Substitutions in an antibody Fv designed against NrdH-redoxin

The target was bacterial NrdH-redoxin: MADTRLVIYSTPTCPYCKRAKEYLFRKGIPYAEHNVAADRDAAREMVKKSGQLSVPVITIDDKVIVGFNQTQLDRLLSTPRRALEPGAPSSGPGNNNRGLI

The starting Fv, numbered sequentially along each chain, was: VH: QVQLQESGPGLVQPSQSLSITCTVSGFSLTDYRVHWVRQSPGKGLEWLGVILPSGLEVYNAAFISRLSISKDNSKSQVFFKMNSLQTNDTAIYFCVRSDMNGNELDYWGQGTLVTVSA VL: DVLMTQTPLSLPVSLGDQASISCRSSQTLEDDNGDEFLEWYLQKPGQSPKLLIYKGSNRYSGVPDRFSGSGSGTDFTLKISRVEAADLGVYYCFQSFIVPLTFGGGTKLEIK

Here is the predicted structure of the unmutated complex.
Amino acid sequence: MADTRLVIYSTPTCPYCKRAKEYLFRKGIPYAEHNVAADRDAAREMVKKSGQLSVPVITIDDKVIVGFNQTQLDRLLSTPRRALEPGAPSSGPGNNNRGLI
Amino acid sequence: QVQLQESGPGLVQPSQSLSITCTVSGFSLTDYRVHWVRQSPGKGLEWLGVILPSGLEVYNAAFISRLSISKDNSKSQVFFKMNSLQTNDTAIYFCVRSDMNGNELDYWGQGTLVTVSA
Amino acid sequence: DVLMTQTPLSLPVSLGDQASISCRSSQTLEDDNGDEFLEWYLQKPGQSPKLLIYKGSNRYSGVPDRFSGSGSGTDFTLKISRVEAADLGVYYCFQSFIVPLTFGGGTKLEIK
Repeated sequence: MADTRLVIYSTPTCPYCKRAKEYLFRKGIPYAEHNVAADRDAAREMVKKSGQLSVPVITIDDKVIVGFNQTQLDRLLSTPRRALEPGAPSSGPGNNNRGLI
Repeated sequence: QVQLQESGPGLVQPSQSLSITCTVSGFSLTDYRVHWVRQSPGKGLEWLGVILPSGLEVYNAAFISRLSISKDNSKSQVFFKMNSLQTNDTAIYFCVRSDMNGNELDYWGQGTLVTVSA
Repeated sequence: DVLMTQTPLSLPVSLGDQASISCRSSQTLEDDNGDEFLEWYLQKPGQSPKLLIYKGSNRYSGVPDRFSGSGSGTDFTLKISRVEAADLGVYYCFQSFIVPLTFGGGTKLEIK
């Protein structure tokens, strides 16, 4: 949970979101999920990161995937996570509350 | 049967505010997005913004300083307010539905004409 | 903002003709899944726009199969194989991909 590389922004009725989650489950890939139909802050974050209103939006580290693409997911997940930088201040994901794009 | 219906003032003086209520039926505002679009001879169709099922509003940056969208899910109503109207804001204003997953605008209201004149 | 350019602005036809309308976007409308976020609407005189085609090429429910959408990336086409009187009006393309969502300027399909 706390150490997952992958976040999916989804809704309960989204067919591609269901496919993406089934794929991740089948591959044993841990992920965090945000329901953007119910969670306003998650919806704002999705729009800020992607410029998109459409689901799914998938992030892996700092990369943003708009839609569900297995080949691109496989490529990004095979890339090693960047090593933790010594002394670097940790600032979380953007915390901007504006509904602007 | 899905329906959206706009209700607004028709005539507005310059510098005044515009308020339009969109009353929806046949679907829930917790399941669908409601967009606002206007149509004018000078600019054609313009997308103004959307309110999501979550309550998040997303605006066209050209309008964000003077536009607010809100809703009441229990009353099946979406509210549109635009301040500081000028004559070039004369247009037909529509409320428009899309499902929670995308922006295909599948049901449109009939539109309400708003005329801004001195 | 994504600029949507429609051509022609006016398309005079005789009933039964084929018609072809072009829409070009200033940036790609294709997502990482390969879906094209481009819709077509018809607005008949005195009516609200009605959805004809979604995601580039899918006919909306109840739309006759003489309407077809094609294209990808930045170039999209709507074709009408045999124009009927009910098809007259103004056609708009719409990009549903990048905020702000934007419409083309419209193409008026009218009797010659």

All structures and binding outcomes here were computed predictions, not laboratory measurements.

The first variant was VH G55N+L56I, in CDR-H2. G55 made a backbone hydrogen bond to target R40, and L56 lay against R40, A43 and R44 on a target helix. The change seemed to hurt predicted binding badly. No reliable pose emerged, so the cause was uncertain, though isoleucine branches nearer the backbone than leucine and may have fitted the helix poorly.

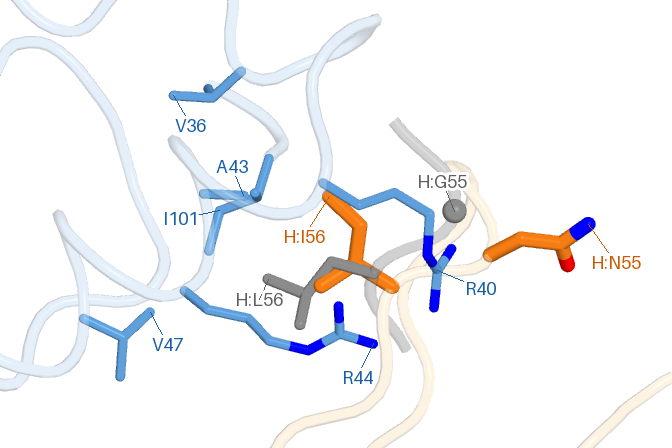
VH G55N+L56I is shown near target R40, A43 and R44, with old side chains gray, new ones orange and target residues blue. Dashes in these pictures mark polar contacts in a single prediction; the text goes by what most predictions agree on, which may be fewer bonds.

VH Y59D+VL D35A replaced a CDR-H2 tyrosine with no steady target contact and a CDR-L1 aspartate hydrogen-bonded to target Y16. Next to the baseline, it was predicted to bind worse. Neither new residue engaged the target, and the salt bridge from VH E57 to target R40 disappeared. Either lost polar contact could have mattered.

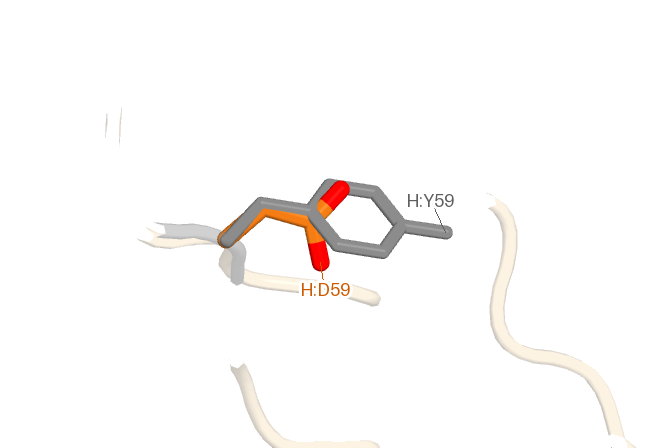
VH Y59D is shown, with no target residue close enough to draw.

VH G55A+M100N altered the glycine at target R40 and a CDR-H3 methionine resting on target T11 and A37. This binder showed essentially no change in predicted affinity. Both new residues only grazed the target, and VH S54 lost its backbone hydrogen bond with target A37, suggesting some slack along this edge.

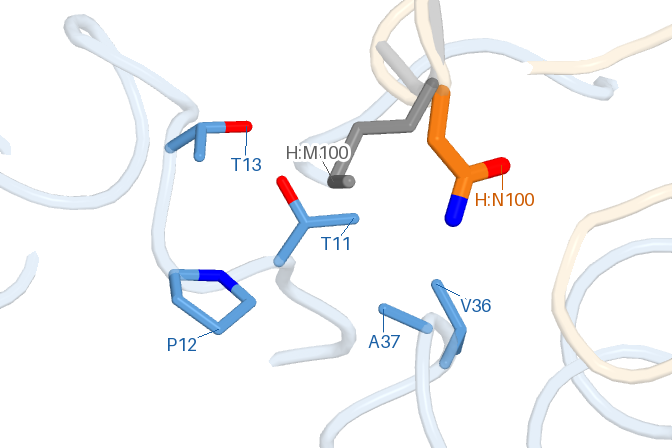
VH M100N is shown near target T11, V36 and A37.

VH G55A+VL L101T paired the same glycine substitution with one at a CDR-L3 leucine lacking steady target contact. In the model, it left binding no better or worse. A55 only brushed target R40 and T101 stayed clear, but the pose shifted: VH L52 met target L53, and VL V99 formed a backbone hydrogen bond with target G51. These may have offset the lost bond to R40.

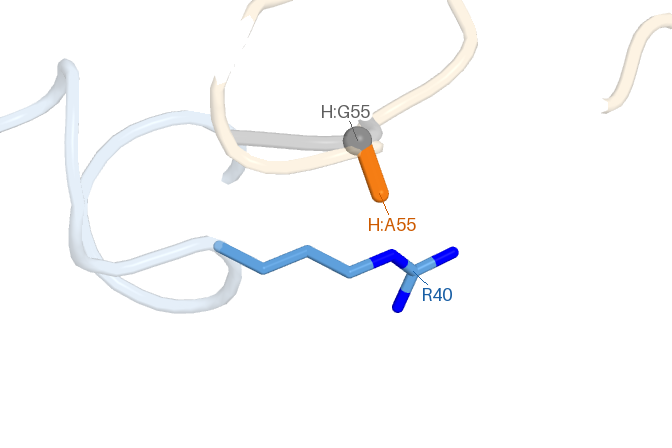
VH G55A is shown beside target R40.

VH V50D+G102I changed a CDR-H2 valine and a CDR-H3 glycine that skimmed target L53 and S54, respectively. Predicted affinity decreased sharply, and the complex could not be placed with confidence. A charge beside a hydrophobic leucine and added bulk where glycine had left room were both plausible causes.

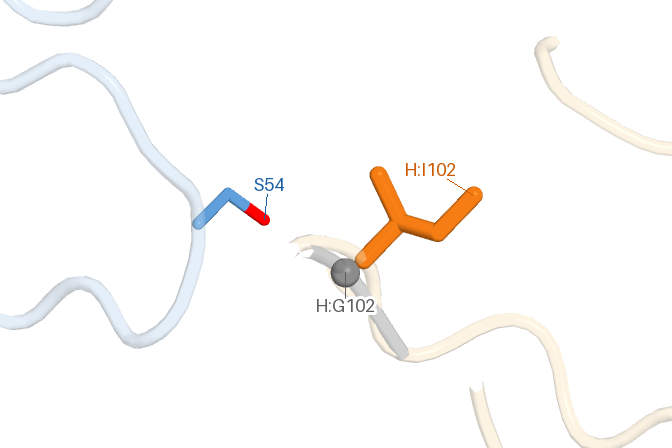
VH G102I is shown near target S54, with the variant laid onto the earlier design's pose.

VL D35V+L101F replaced the aspartate bonded to target Y16 and the uninvolved CDR-L3 leucine. With these in the binder, predicted affinity fell. F101 reached target L53, but V35 had no steady contact. Like alanine, valine cannot accept the tyrosine's hydrogen bond, a possible common cause, although neither substitution at VL 35 was tested alone.

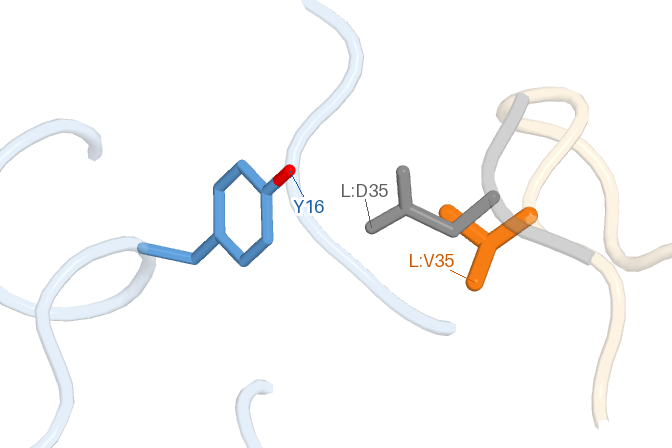
VL D35V is shown beside target Y16.

VH G55T+N101Q changed the glycine at target R40 and a CDR-H3 asparagine. N101 hydrogen-bonded to target T11 and T13, packed against C14 and V55, and paired backbones with V55. The change seemed to hurt modelled binding. T55 kept the bond to R40, but Q101 traded the asparagine's contacts for a backbone bond to target S54, and VH S54 and L56 came off R40. The longer amide may have displaced neighboring contacts.

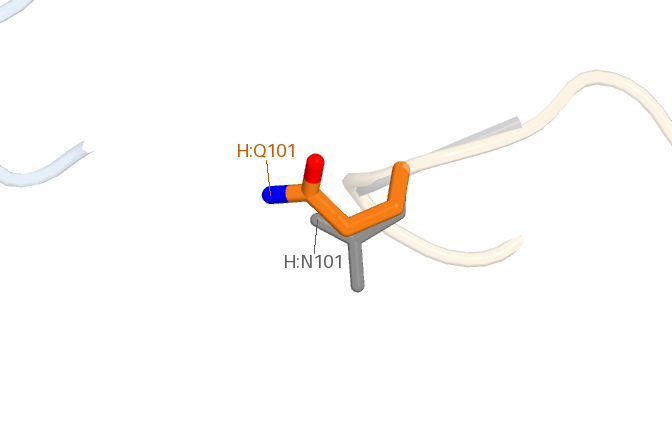
VH N101Q is shown with the old binder laid onto the new pose and no target residue close enough to draw.

VH S54D+VL V99Y replaced a CDR-H2 serine, which paired backbones with target A37 and touched R40, and a CDR-L3 valine against target L53 and I101. The variant was predicted to bind far worse than the baseline. Without a trustworthy pose the reason stayed open, but both larger side chains could have crowded close contacts.

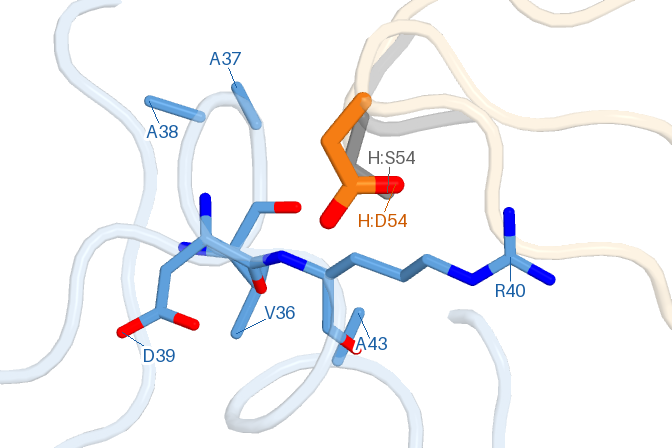
VH S54D is shown near target V36, A37, A38, D39 and R40, with the variant laid onto the earlier design's pose.

VH Y59T+N101D changed the tyrosine without steady contact and the asparagine bonded to target T11, T13 and V55. This binder showed a loss of predicted affinity. T59 stayed off the target. D101 kept the threonine bonds and packing but lost the backbone pairing with V55, and the VH E57 salt bridge vanished again. A partly buried charge may have been costly.

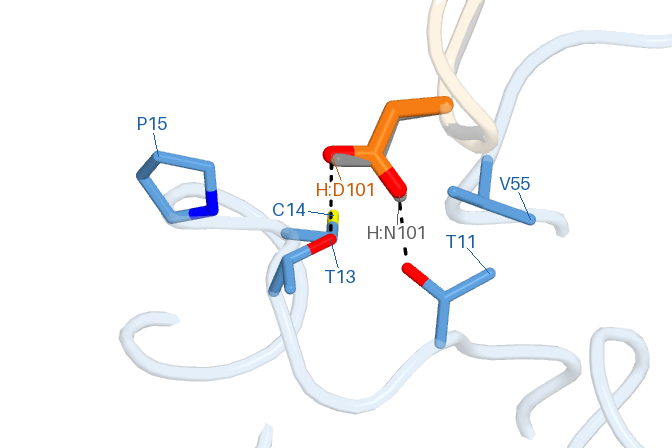
VH N101D is shown among target T11, T13, C14, P15 and V55.

VH G55A+Y59S again replaced the glycine at target R40 and the same tyrosine. Modelled binding appeared about unchanged. A55 barely reached R40, S59 made no steady contact, and VH V58 gained packing on target V47. The E57 salt bridge was lost here too, so its loss alone probably did not explain the other outcomes involving Y59.

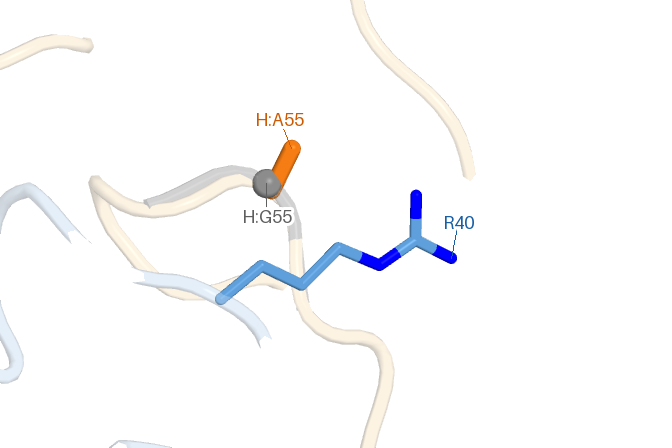
VH G55A is shown next to target R40.

VL D31N changed a CDR-L1 aspartate lying against V66 on a target strand. Predicted affinity increased, and this variant became the baseline. N31 still touched V66, while VL N33 exchanged its hydrogen bond to target Y16 for one to the backbone of F68. A neutral amide probably cost less to bury against valine, and may have eased repulsion within this acidic loop.

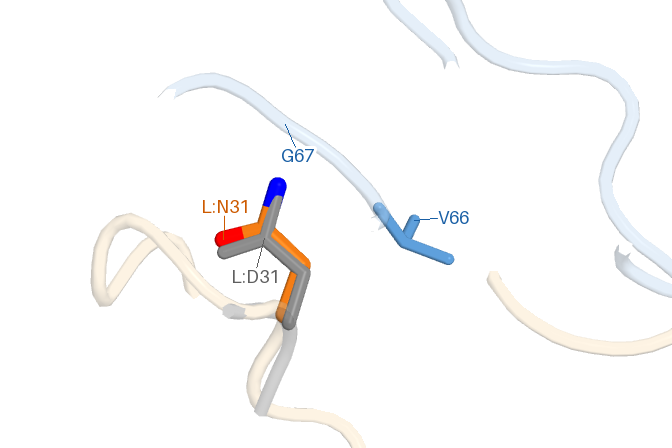
VL D31N is shown beside target V66 and G67.

VH L52I+G55D changed a CDR-H2 leucine that now rested on target L53 and the glycine bonded to target R40. Predicted affinity rose, and both substitutions joined the baseline. The new residues touched the target only lightly, but VH S54 left R40, settled against target A37 and A38, and hydrogen-bonded to the backbone of V36. Better loop seating or attraction between D55 and R40 could have contributed; neither substitution was isolated.

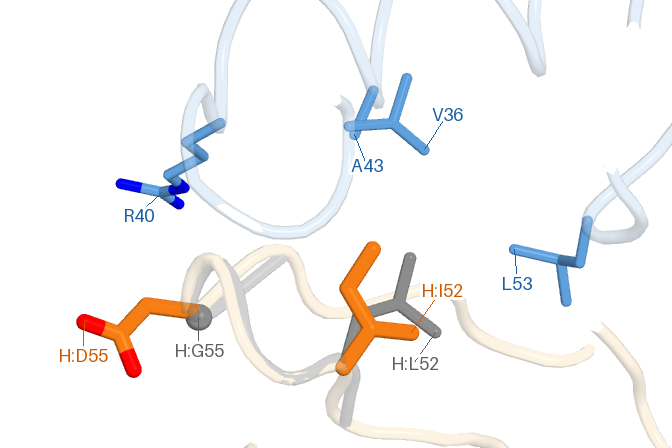
VH L52I+G55D is shown near target V36, R40, A43 and L53.

VH N101I replaced the asparagine bonded to target T11, T13 and V55. The change seemed to do little to predicted binding and was not kept. I101 packed against target C14 and P15 and made a backbone bond to target S54, while VH V50, V58 and M100 gained contacts with target L53, V47 and V36, respectively. Hydrophobic packing apparently compensated for the lost polar bonds.

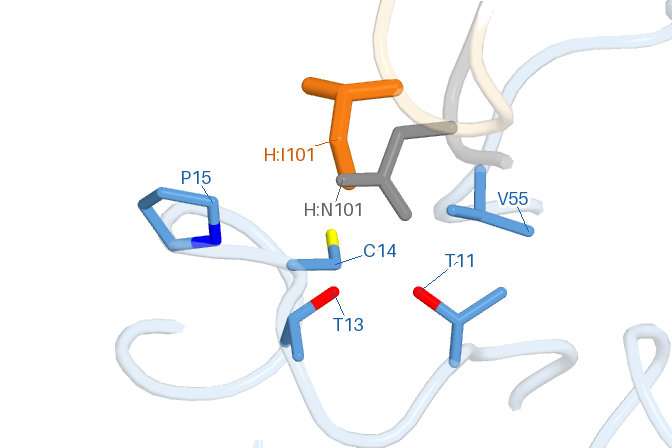
VH N101I is shown among target T11, T13, C14, P15 and V55.

VH D99S changed a CDR-H3 aspartate with no steady target contact. The variant was predicted to bind about as well as the baseline. S99 also stayed clear. VH N101 lost its hold on target C14 and V55, while CDR-H2 gained packing on target R40, V47 and L53, perhaps an even trade.

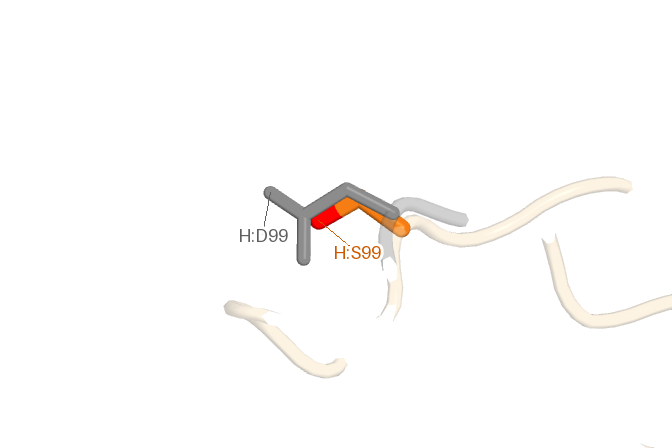
VH D99S is shown, with no target residue near enough to draw.

VH R33L+N101I combined the same asparagine substitution with one at a CDR-H1 arginine, which packed on target L53 and hydrogen-bonded to its backbone. This binder showed a gain in predicted affinity and became the baseline. L33 only grazed L53, and I101 again packed on target C14 and P15. Since N101I alone had been neutral, R33L appeared to make the difference, at least alongside I101. Removing a charge beside the target leucine may have outweighed the lost hydrogen bond.

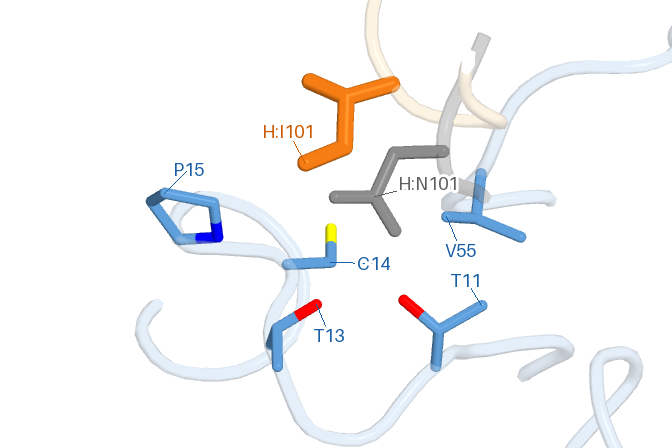
VH N101I, from the combined variant, is shown near target T11, T13, C14, P15 and V55.

VH P53I+M100Y replaced a CDR-H2 proline against target A37 and the methionine, which now packed on target T11 and V36 and paired backbones with V55. In the model, binding appeared much worse. I53 still touched A37. Y100 kept T11 and V55 but moved from V36 to A37, and VH S54 lost its backbone bond with A37. The bulky ring may have unseated CDR-H2, though these modest contact changes did not fully explain so large a drop.

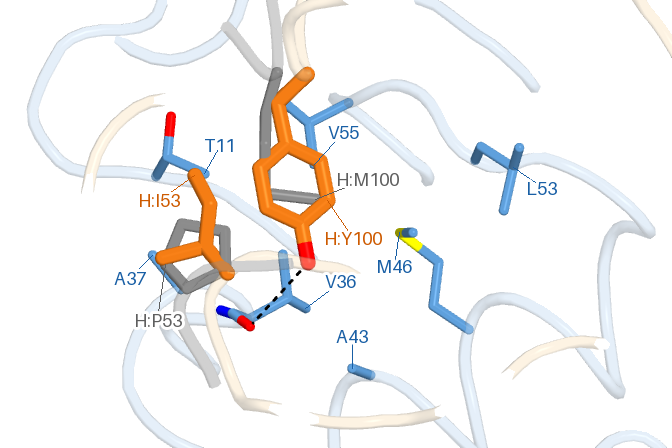
VH P53I+M100Y is shown near target T11, V36, A37 and V55.

VH P53Q changed only the proline against target A37. Predicted affinity was maintained, and the baseline stood. Q53 kept that contact, and VH N103 gained a hydrogen bond to the backbone of target L53. Proline thus seemed dispensable, which pointed to Y100 or the branched I53 as the earlier problem.

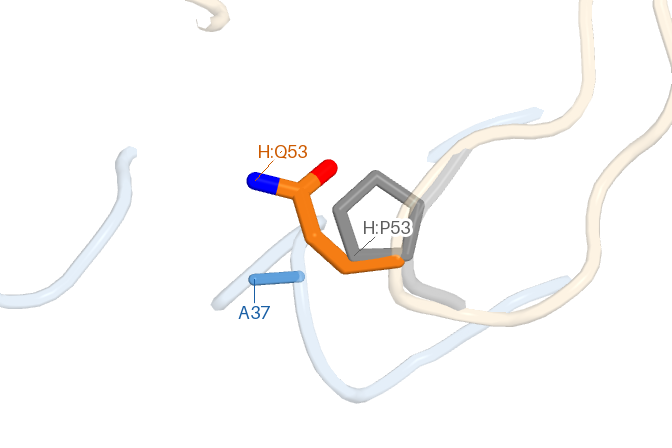
VH P53Q is shown beside target A37.

The best design carried VH R33L+L52I+G55D+N101I and VL D31N. It had a confidently modelled interface and was predicted to bind far better than the start: VH: QVQLQESGPGLVQPSQSLSITCTVSGFSLTDYLVHWVRQSPGKGLEWLGVIIPSDLEVYNAAFISRLSISKDNSKSQVFFKMNSLQTNDTAIYFCVRSDMIGNELDYWGQGTLVTVSA VL: DVLMTQTPLSLPVSLGDQASISCRSSQTLENDNGDEFLEWYLQKPGQSPKLLIYKGSNRYSGVPDRFSGSGSGTDFTLKISRVEAADLGVYYCFQSFIVPLTFGGGTKLEIK

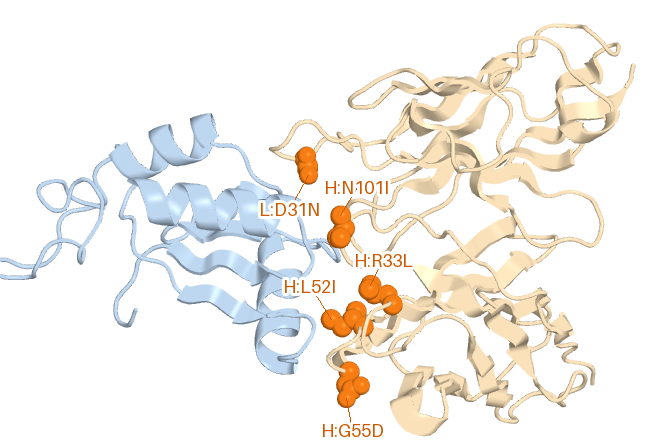
The final complex is shown with the target pale blue, the binder pale orange and side chains that differ from the start as orange spheres.

The predictions favored hydrophobic, uncharged surroundings for target L53, supplied by VH V50 and VL V99 and L101, with leucine preferred to arginine at VH 33. They favored a small serine at VH 54, bonded to the backbone of target V36 and A37. Along the target helix, the best design kept VH L56 against R40, A43 and R44, V58 against V47, and the acidic E57 paired with R40. Near target C14, VH 101 accepted either asparagine for hydrogen bonding or isoleucine for packing, beside a flexible methionine at VH 100.

On the light chain, the predictions favored a neutral amide at VL 31 against target V66. VL D32 held that strand's backbone, N33 engaged target Y16 and F68, and F97 and V99 made backbone bonds to target Q52 and G51.

The predictions argued for caution with charge at VH 50 or 101, extra bulk at VH 54, 100 or 102 or VL 99, isoleucine at VH 56, and nonpolar residues at VL 35. Each of these was tested only alongside another substitution, so none was individually shown to cause a predicted loss.